The site on this target poses a mixed chemical problem: a greasy floor of β-strands, rich in isoleucine, leucine, valine and phenylalanine, bordered by loops that carry several acidic residues. A binder has to bury nonpolar side chains against the floor while placing polar and positively charged groups where the rim can answer them. The target is the Glucose/Sorbosone dehydrogenase domain-containing protein from Peptostreptococcaceae, and the binder is a nanobody, a single antibody domain that makes contact mainly through three loops, CDR1, CDR2 and CDR3. Every structure and outcome here comes from computer models, and no experiment has yet tested any of them.

Target sequence: MIHSGEDTWAPSGIAFANQGPWQDKLLVATLRGQQLLIFSLNEDGTIVENIESLFENEYGRLRDVIQGKDGSIYIATSNRDGQGDPDITDDKIIRLIEK

Starting nanobody: QVQLVESGGGLVQAGGSLRLSCAASGRTDDILLIGWFRQAPGKEREFVAAIIWSRGSTYYADSVKGRFTISRDNAKNTVYLQMNSLKPEDTAVYYCAAFSRDNLGENLRELFGYWGQGTQVTVSS

Backbone model:
């Protein structure tokens, strides 16, 4: 559902990564966008220097993202929220392990 | 659209405490992140602290860790910055800023699309 029609990704959850390969990046989980956005920021955190994406259309709607104490990134799906296209194994927690 | 109003600034002696408030109004459901920034005369603006609107996770600049605490009152759409053990070098204008869903776009360059007017904090020795 587009809240007031202002964005195409429907961002839902965010986290700032403070360790590992995504250190100092802002992570944004998107529902309609079905991807994780990774923002590179300038020194004071106000300028977006680059945006990368992961999991585009791979796991459906992404509701939230956190960095755990172990440095891993955890992403929750939301495919059974009335807007998604769930399969039998939904919803999931996806873990990205630091190399 | 989001409007932000800071309050709580003032003059305090070194070692003292102040609590700043950032009252949000308008489309507050769209807020993803609130940050506090500060700028002293003749210096560049610097990050102080941030809080994730929905979850309450917090982030701090190294210079304020252990002394400042950012928090949110969900009932009032207000974010606080509790500043303890204040030092003269904390003297600055403090600004709150919001990253909102409507800031997110194809050519996003400035993360924070909404800013307050600022509140002065002066720490005397």
């Amino acid at each position: 559902m587009i809240h007031s029609g202002e964005d195409t990704w429907a961002p839902s959850g965010i986290a700032f990564a403070n360790q590992g390969p995504w250190q100092d990046k802002l992570l944004v989980a998107t529902l309609r966008g079905q991807q994780l956005l990774i923002f590179s920021l300038n020194e004071d955190g106000t300028i977006v220097e680059n945006i990368e994406s992961l999991f585009e259309n791979e796991y459906g709607r992404l509701r939230d993202v956190i960095q755990g104490k172990d440095g891993s990134i955890y992403i929750a799906t939301s495919n059974r929220d009335g807007q998604g296209d769930p399969d039998i194994t939904d919803d999931k927690i996806i873990r990205l392990i630091e190399k | 659209q989001v409007q932000l109003v800071e309050s709580g600034g003032g003059l305090v002696q070194a070692g003292g405490s102040l609590r700043l408030s950032c009252a949000a109004s308008g489309r507050t459901d769209d807020i993803l992140l609130i940050g506090w920034f500060r700028q002293a005369p003749g210096k560049e603006r610097e990050f102080v602290a941030a809080i994730i609107w929905s979850r309450g996770s917090t982030y701090y600049a190294d210079s304020v860790k252990g002394r400042f605490t950012i928090s949110r009152d969900n009932a009032k759409n207000t974010v606080y910055l509790q500043m303890n053990s204040l030092k003269p070098e904390d003297t600055a204008v403090y600004y709150c800023a919001a990253f909102s869903r409507d800031n997110l776009g194809e050519n996003l360059r400035e993360l924070f699309g909404y800013w307050g007017q600022g509140t002065q904090v002066t720490v005397s020795s």

Numbering simply counts along each chain as shown, not by an antibody scheme. On the target, Ile14, Phe16, Leu26, Phe39, Leu41 and Val48 form much of the nonpolar surface, with Trp9 and Pro11 beside it; Asp7, Glu43, Asp44 and Asp64 supply negative charge. In the starting model, the binder's CDR3 does most of the covering. Its Leu111 reaches Leu26, Phe39, Leu41, Thr46 and Val48, and its Leu104 meets Trp9, Pro11, Leu37 and Phe39. CDR1 adds Leu32 against Pro11 and Ile14, while CDR2 adds Arg55, in a salt bridge with Asp64. Each step below alters the template, the best design so far.

The first step makes two changes in CDR3, R101A and L111P. Predicted affinity is lower, so the template stays as it is. In the template, Arg101 lies against the target's Pro11 and its side chain hydrogen-bonds to that residue's backbone; Ala101 hardly reaches it. Leu111 fills the nonpolar floor and pairs backbone to backbone with Thr46, whereas Pro111 keeps only Val48. Proline has no backbone N–H, which probably contributes to the lost pairing. The two changes cannot be weighed separately.

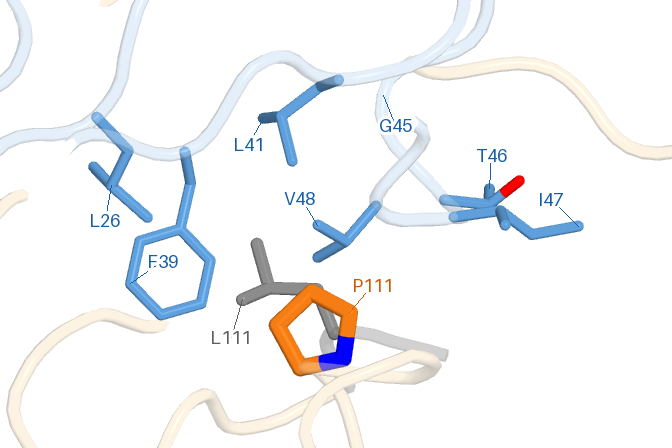
L111P in close-up, with the old side chain in gray, the new one in orange and target residues, including Leu26, Phe39, Thr46 and Val48, in blue. Dashes in these pictures mark polar contacts in a single prediction; the discussion ignores those that don't recur across predictions.

The second step trims two CDR3 side chains, L104V and F112L. Predicted affinity is much lower, and the template is kept. Leu104 spans Trp9, Pro11, Leu37 and Phe39 on the target, and Phe112 covers Thr46. The model gives no dependable placement for the variant, so its new contacts cannot be read. Both replacements are nonpolar but smaller, so a plausible inference is that they fill the surface less well.

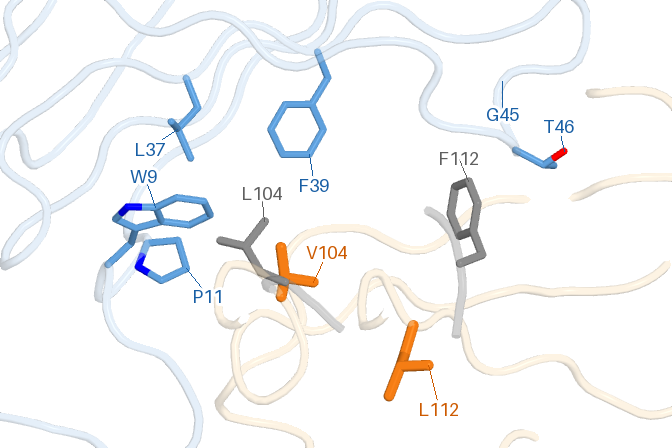
L104V and F112L laid onto the earlier design's pose, near target residues Trp9, Pro11, Leu37, Phe39 and Thr46.

The third step changes two more CDR3 positions, E106R and L108P. Predicted affinity is higher, and this design becomes the template. The contacts do not explain the gain: Arg106 comes only marginally near the target's Gly5, where Glu106 had no steady partner, and Pro108 gives up Phe39 and keeps a faint touch on Val48. Proline is more rigid than leucine, so a steadier loop is one possible reason, but the pair was tested together. In the new model, Leu32 also meets Ser12, and Phe99 rests on Ile14 instead of Leu26.

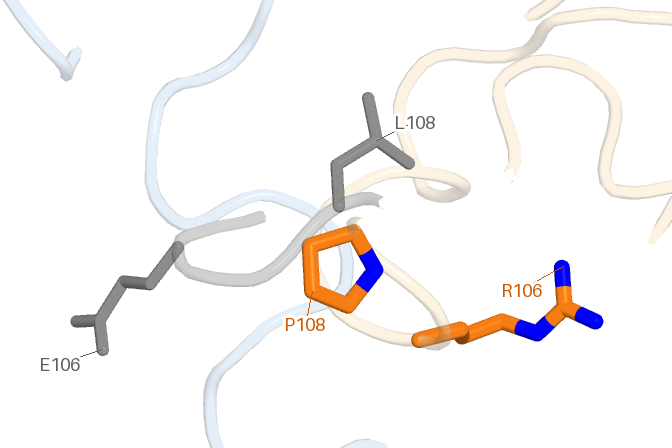
E106R and L108P, with the old binder laid onto the new pose; no target residue is close enough to be drawn.

The next step introduces F99Y and L111H, both in CDR3. Predicted affinity is much lower, and the template does not move. Phe99 sits against Ile14, and Leu111 lies among Leu26, Phe39, Leu41 and Val48 while pairing with Thr46 through the backbone. How the variant would sit is uncertain in the model. Histidine is more polar than leucine, so it is likely a poor match for that nonpolar pocket; the share due to Tyr99 is unknown.

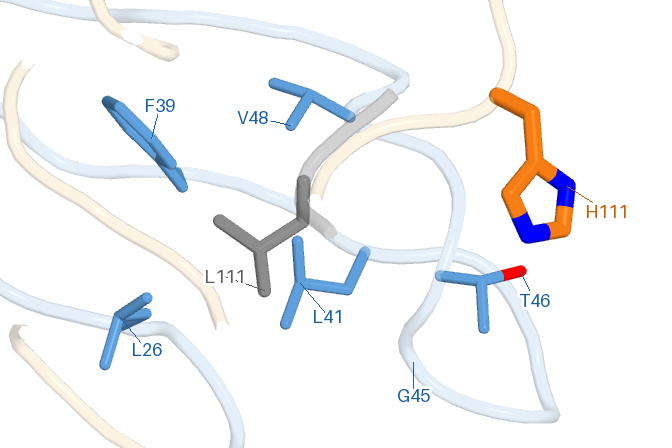
L111H laid onto the earlier design's pose, near target residues Leu26, Phe39, Leu41, Thr46 and Val48.

Now CDR1 and CDR2 each receive an isoleucine, through L32I and Y59I. Predicted affinity is much lower, so neither change is carried forward. Leu32 touches Pro11, Ser12 and Ile14, and Tyr59 lies against the target's Phe16. No trustworthy interface emerges for the variant. Replacing Tyr59 removes an aromatic ring facing another aromatic residue, which may account for part of the drop, though L32I could matter as well.

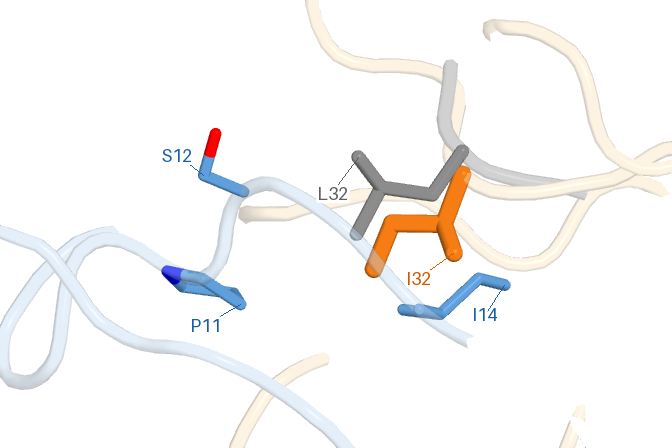
L32I laid onto the earlier design's pose, near target residues Pro11, Ser12 and Ile14.

L32Q in CDR1 joins I52L in CDR2 for the following step. Predicted affinity is again much lower, and the template stands. Leu32 and Ile52 both press on Ile14, so the two changes fall on the same patch. The variant's own contacts cannot be modelled reliably. Glutamine brings a polar amide to a largely nonpolar spot, a likely cost; I52L keeps the chemistry but alters the shape, and its effect is not isolated.

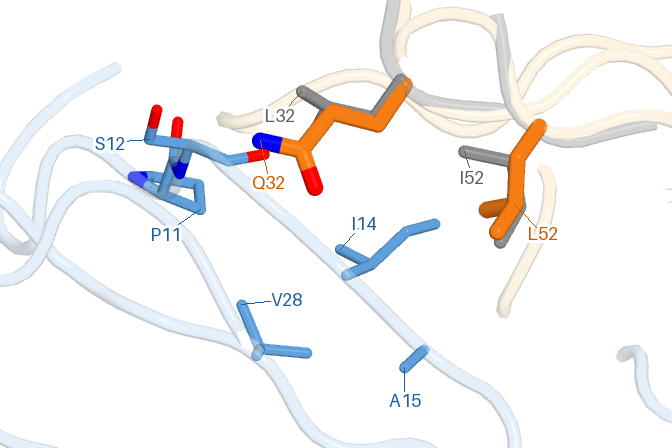
L32Q and I52L laid onto the earlier design's pose, near target residues Pro11, Ser12, Ile14, Ala15 and Val28.

The next pair is L32I in CDR1 and R101M in CDR3. Predicted affinity is much lower, and the template is retained. These two residues share the target's Pro11: Leu32 covers it along with Ser12 and Ile14, while the side chain of Arg101 hydrogen-bonds to its backbone. The model does not settle on a pose for the variant. Methionine cannot replace arginine's charge or its hydrogen-bonding ability, which may explain some of the loss.

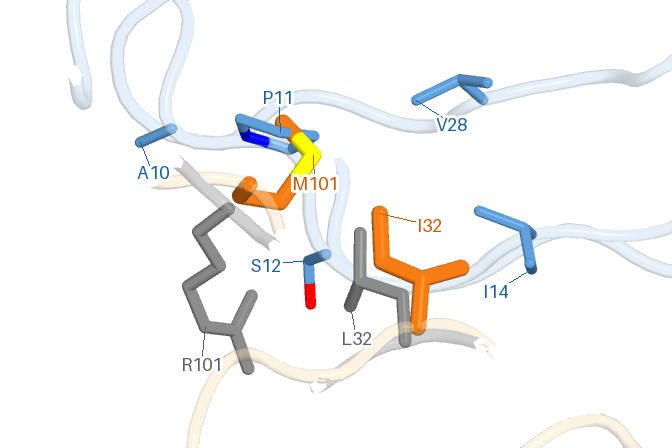
L32I and R101M laid onto the earlier design's pose, near target residues Ala10, Pro11, Ser12, Ile14 and Val28.

Two positive charges enter next, L32K in CDR1 and D102R in CDR3. Predicted affinity is much lower, so the template remains. Lys32 keeps Ser12 but loses Pro11 and Ile14. Asp102 had rested against Glu6 and paired with it through the backbone; Arg102 only grazes Gly5. Neighboring Arg101 gains a salt bridge with Asp7 but drops its hydrogen bond to Pro11. That new salt bridge evidently does not compensate, perhaps because lysine's charge suits the nonpolar patch poorly.

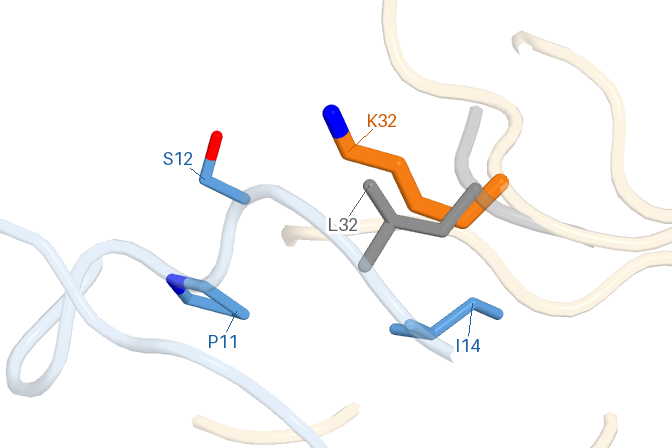
L32K in close-up, near target residues Pro11, Ser12 and Ile14.

The following step combines R55Y in CDR2 with N103T in CDR3. Predicted affinity is lower, and the template is unchanged. Arg55 forms a salt bridge with Asp64. Tyr55 still hydrogen-bonds to that aspartate and adds contact with Ile66, but it carries no positive charge to balance the acid, a reasonable explanation for the decline. Residue 103 has no steady target contact before or after, although nearby Asp102 loses its contact with Glu6.

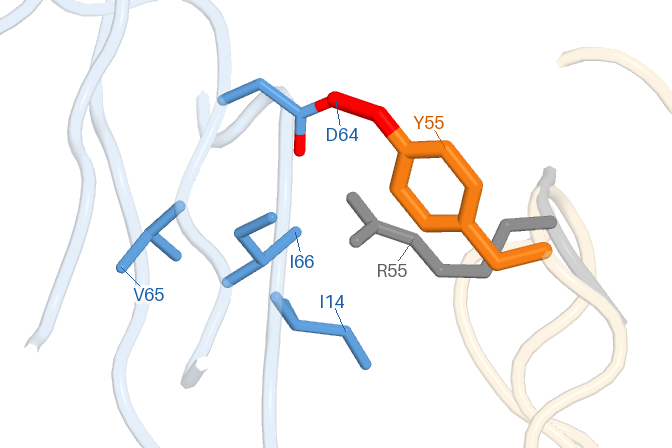
R55Y in close-up, near target residues Ile14, Asp64, Val65 and Ile66.

R55G in CDR2 comes with F112W in CDR3. Predicted affinity is much lower, and the template carries on. Glycine has no side chain with which to hold Asp64, so the salt bridge cannot survive; that is the likeliest contributor. Phe112 covers Thr46, and tryptophan is a larger aromatic whose effect here is unclear, since the model offers no reliable arrangement for the variant.

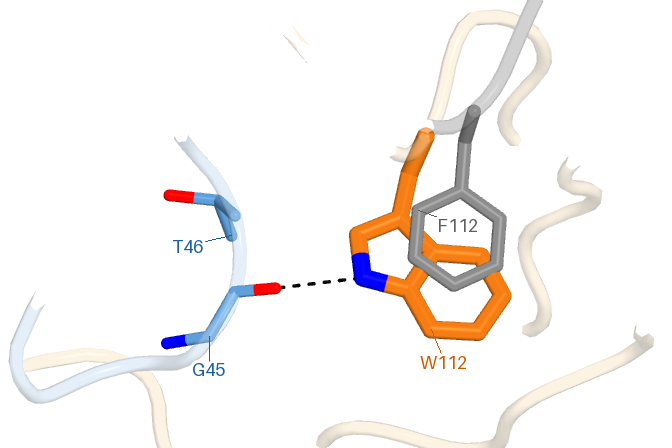
F112W in close-up, near target residues Gly45 and Thr46.

In the next step, CDR3 takes E110R and Y114N. Predicted affinity is essentially unchanged, so the template is not replaced. Residue 110 lies at the margin, making only glancing contact with Thr46 and Ile47 as either glutamate or arginine, and residue 114 has no steady target contact in either form. With so little contact at stake, a flat result is unsurprising. Small shifts elsewhere bring the binder's Glu44 near the like-charged Glu43 and separate Asp102 from Glu6.

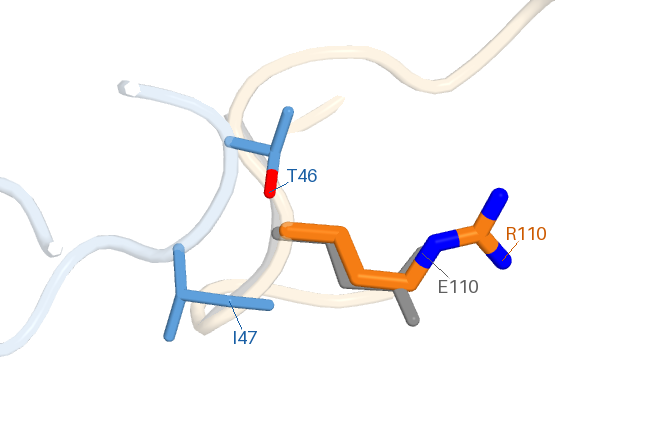
E110R in close-up, near target residues Thr46 and Ile47.

R55Y returns, this time alongside R101L in CDR3. Predicted affinity is much lower, and the template holds. Tyr55 again hydrogen-bonds to Asp64, and Leu101 lies on Trp9 and Pro11 but loses arginine's hydrogen bond to the Pro11 backbone. The whole pose also shifts: Leu33 leaves Ile14, and framework Arg45 loses its salt bridge with Asp44 and its hydrogen bond to Thr46. Since R55Y with N103T fell less far, R101L probably adds harm, though the partners differ.

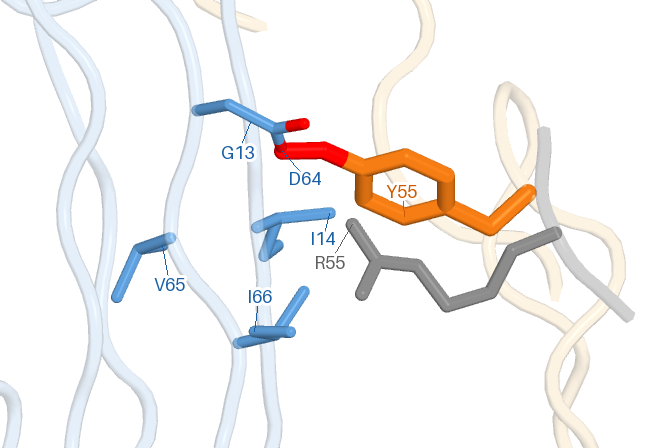
R55Y in close-up, near target residues Gly13, Ile14, Asp64, Val65 and Ile66.

Two CDR3 arginines become isoleucine in R101I and R109I. Predicted affinity is much lower, and the template is kept. Ile109 preserves what Arg109 did, touching Ile47 and pairing with Val48 through the backbone. Ile101 still covers Pro11 but cannot make the side-chain hydrogen bond that Arg101 makes, so that loss is a fair suspect. The modest differences in contact do not fully explain so large a drop.

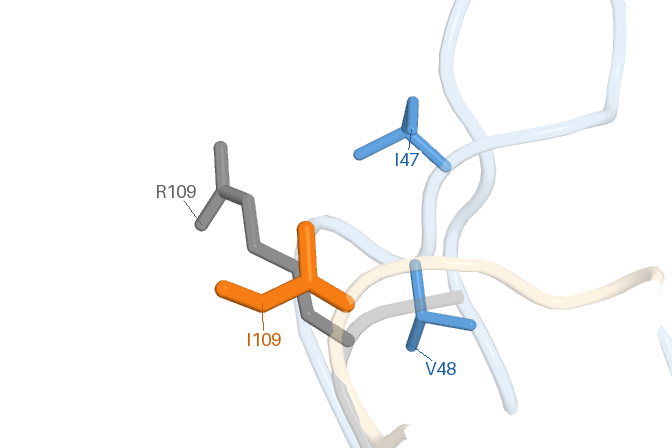
R109I in close-up, near target residues Ile47 and Val48.

Next come E110D and L111Y, adjacent in CDR3. Predicted affinity is much lower, so the template stays. Glu110 is peripheral, while Leu111 sits deep among Leu26, Phe39, Leu41 and Val48. The variant's placement is too uncertain to interpret. Tyrosine is bulkier than leucine and adds a hydroxyl, so it may not fit this nonpolar space; E110D cannot be excluded as a contributor.

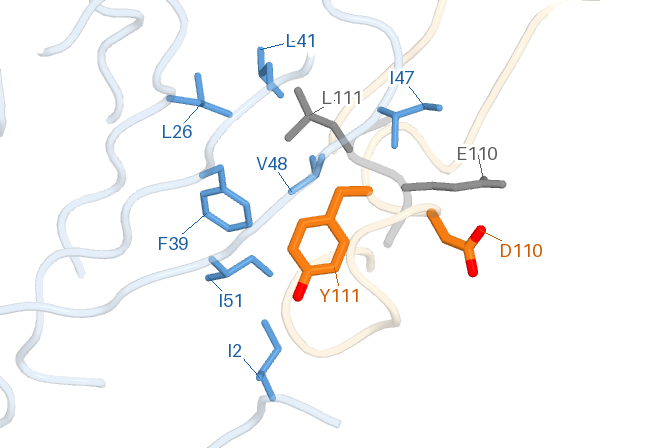
E110D and L111Y in close-up, near target residues Ile2, Leu26, Phe39, Leu41, Ile47, Val48 and Ile51.

CDR3 then receives F99I and F112Y together. Predicted affinity is higher, and this design becomes the template. Ile99 still rests on Ile14, and Tyr112 still covers Thr46. Elsewhere, Pro108 now reaches Trp9 and Phe39, while Leu32 gives up Pro11, Phe47 gives up Asp44 and Asp102 gives up Glu6; Glu44 also sits near like-charged Glu43. The added nonpolar contact at Pro108 may help, but which change deserves the credit is unresolved.

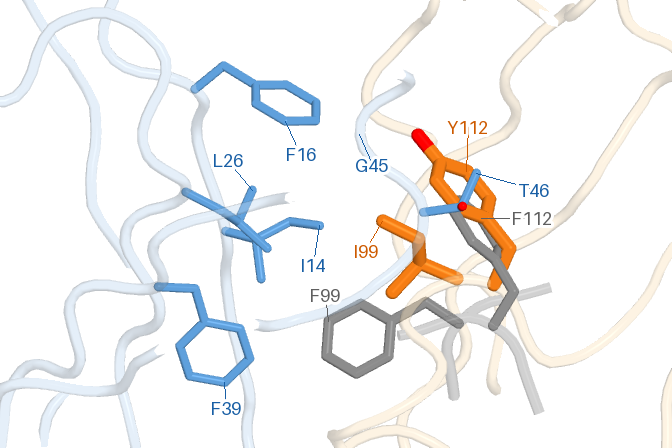
F99I and F112Y in close-up, near target residues Ile14, Phe16, Leu26, Phe39 and Thr46.

P108L and L111R follow, again in CDR3. Predicted affinity is much lower, and the template is retained. Pro108 now touches Trp9 and Phe39, and Leu111 covers Leu26, Phe39, Leu41, Thr46 and Val48. The model cannot place the variant with assurance. Arginine would bring a charge into a nonpolar pocket, a probable penalty, while the effect of restoring leucine at 108 remains unseparated.

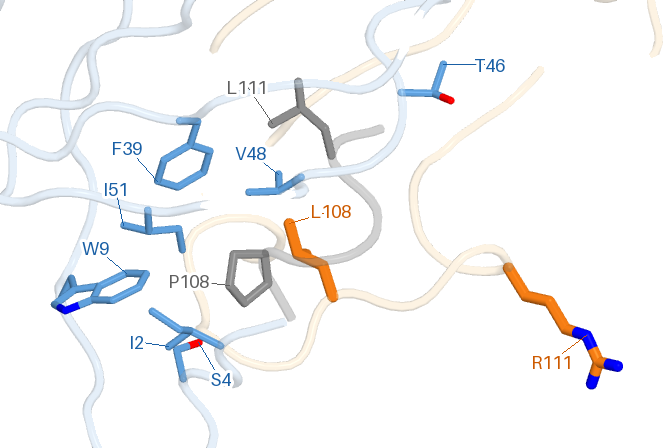
P108L and L111R laid onto the earlier design's pose, near target residues Trp9, Phe39, Thr46, Val48 and Ile51.

Isoleucine replaces two CDR3 residues in L104I and Y112I. Predicted affinity is much lower, and the template persists. Leu104 lies on Pro11 and Phe39, and Tyr112 on Thr46; the variant's interface is not resolved with any certainty. Y112I removes both the aromatic ring and the hydroxyl, which could weaken the cover over Thr46. L104I changes only the branching of the side chain, and its share is unknown.

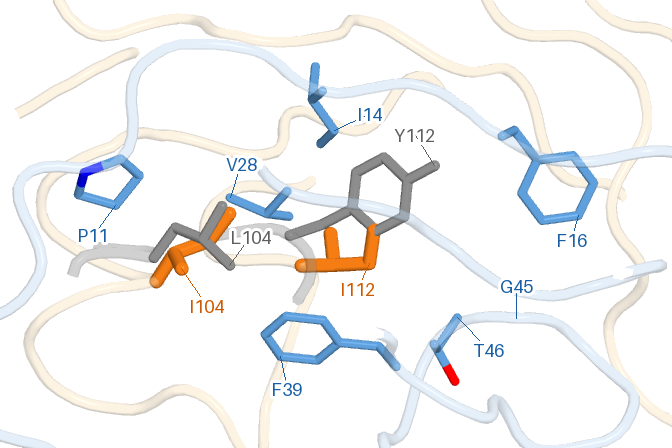
L104I and Y112I in close-up, near target residues Pro11, Ile14, Val28, Phe39 and Thr46.

The last step places phenylalanine in two loops, with R55F in CDR2 and L104F in CDR3. Predicted affinity is lower, so the template survives. Phe55 still touches Asp64 but cannot form a salt bridge, and it loses Ile66. Phe104 keeps Pro11 and Phe39 and gains Val28, yet Pro108 lets go of Trp9 and Phe39. Losing the charge pair at Asp64 is a likely part of the cost.

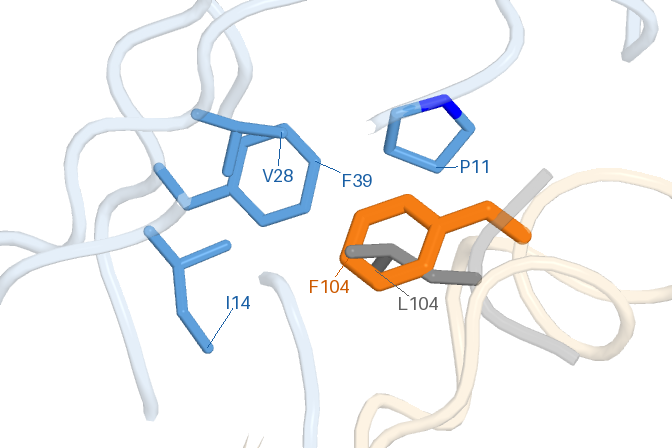
L104F in close-up, near target residues Pro11, Ile14, Val28 and Phe39.

The best design overall is therefore the one carrying E106R, L108P, F99I and F112Y, and its predicted affinity is much higher than that of the starting nanobody.

Final nanobody: QVQLVESGGGLVQAGGSLRLSCAASGRTDDILLIGWFRQAPGKEREFVAAIIWSRGSTYYADSVKGRFTISRDNAKNTVYLQMNSLKPEDTAVYYCAAISRDNLGRNPRELYGYWGQGTQVTVSS

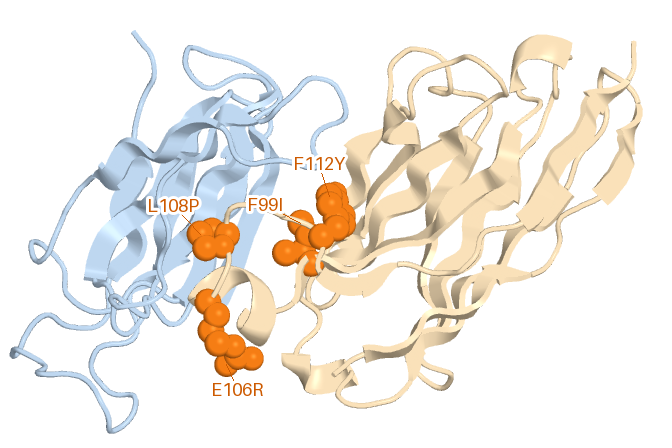
The whole final complex, with the target in pale blue, the binder in pale orange and the side chains that differ from the start as orange spheres.

What the predictions favor is a CDR3 that keeps leucine at 111, in the pocket formed by Leu26, Phe39, Leu41 and Val48. Proline, histidine, tyrosine and arginine there all accompany losses, though always beside a second change. Leucine also looks preferable at 104, over Pro11 and Phe39: valine, isoleucine and phenylalanine each appear in weaker designs. At 32, near Ile14, leucine outlasts isoleucine, glutamine and lysine, so being nonpolar may not be enough.

Charge matters at the edges. Arginine at 55 suits Asp64; tyrosine, glycine and phenylalanine all coincide with lower predictions. Arginine at 101, which in the final model hydrogen-bonds to the backbone of Ser12, is likewise better kept than exchanged for alanine, methionine, leucine or isoleucine. An aromatic residue at 112 seems useful over Thr46, with tyrosine present in the best design, while leucine and isoleucine fare poorly and tryptophan remains unclear because it came with R55G. Proline at 108 and isoleucine at 99 belong to the favored combination, but neither has been tested alone. Position 110 tolerates arginine alongside Y114N, which makes it a less critical place. The main things to avoid are polar or charged groups in the Leu111 pocket, loss of the positive charge facing Asp64, and the assumption that one nonpolar side chain can stand in for another.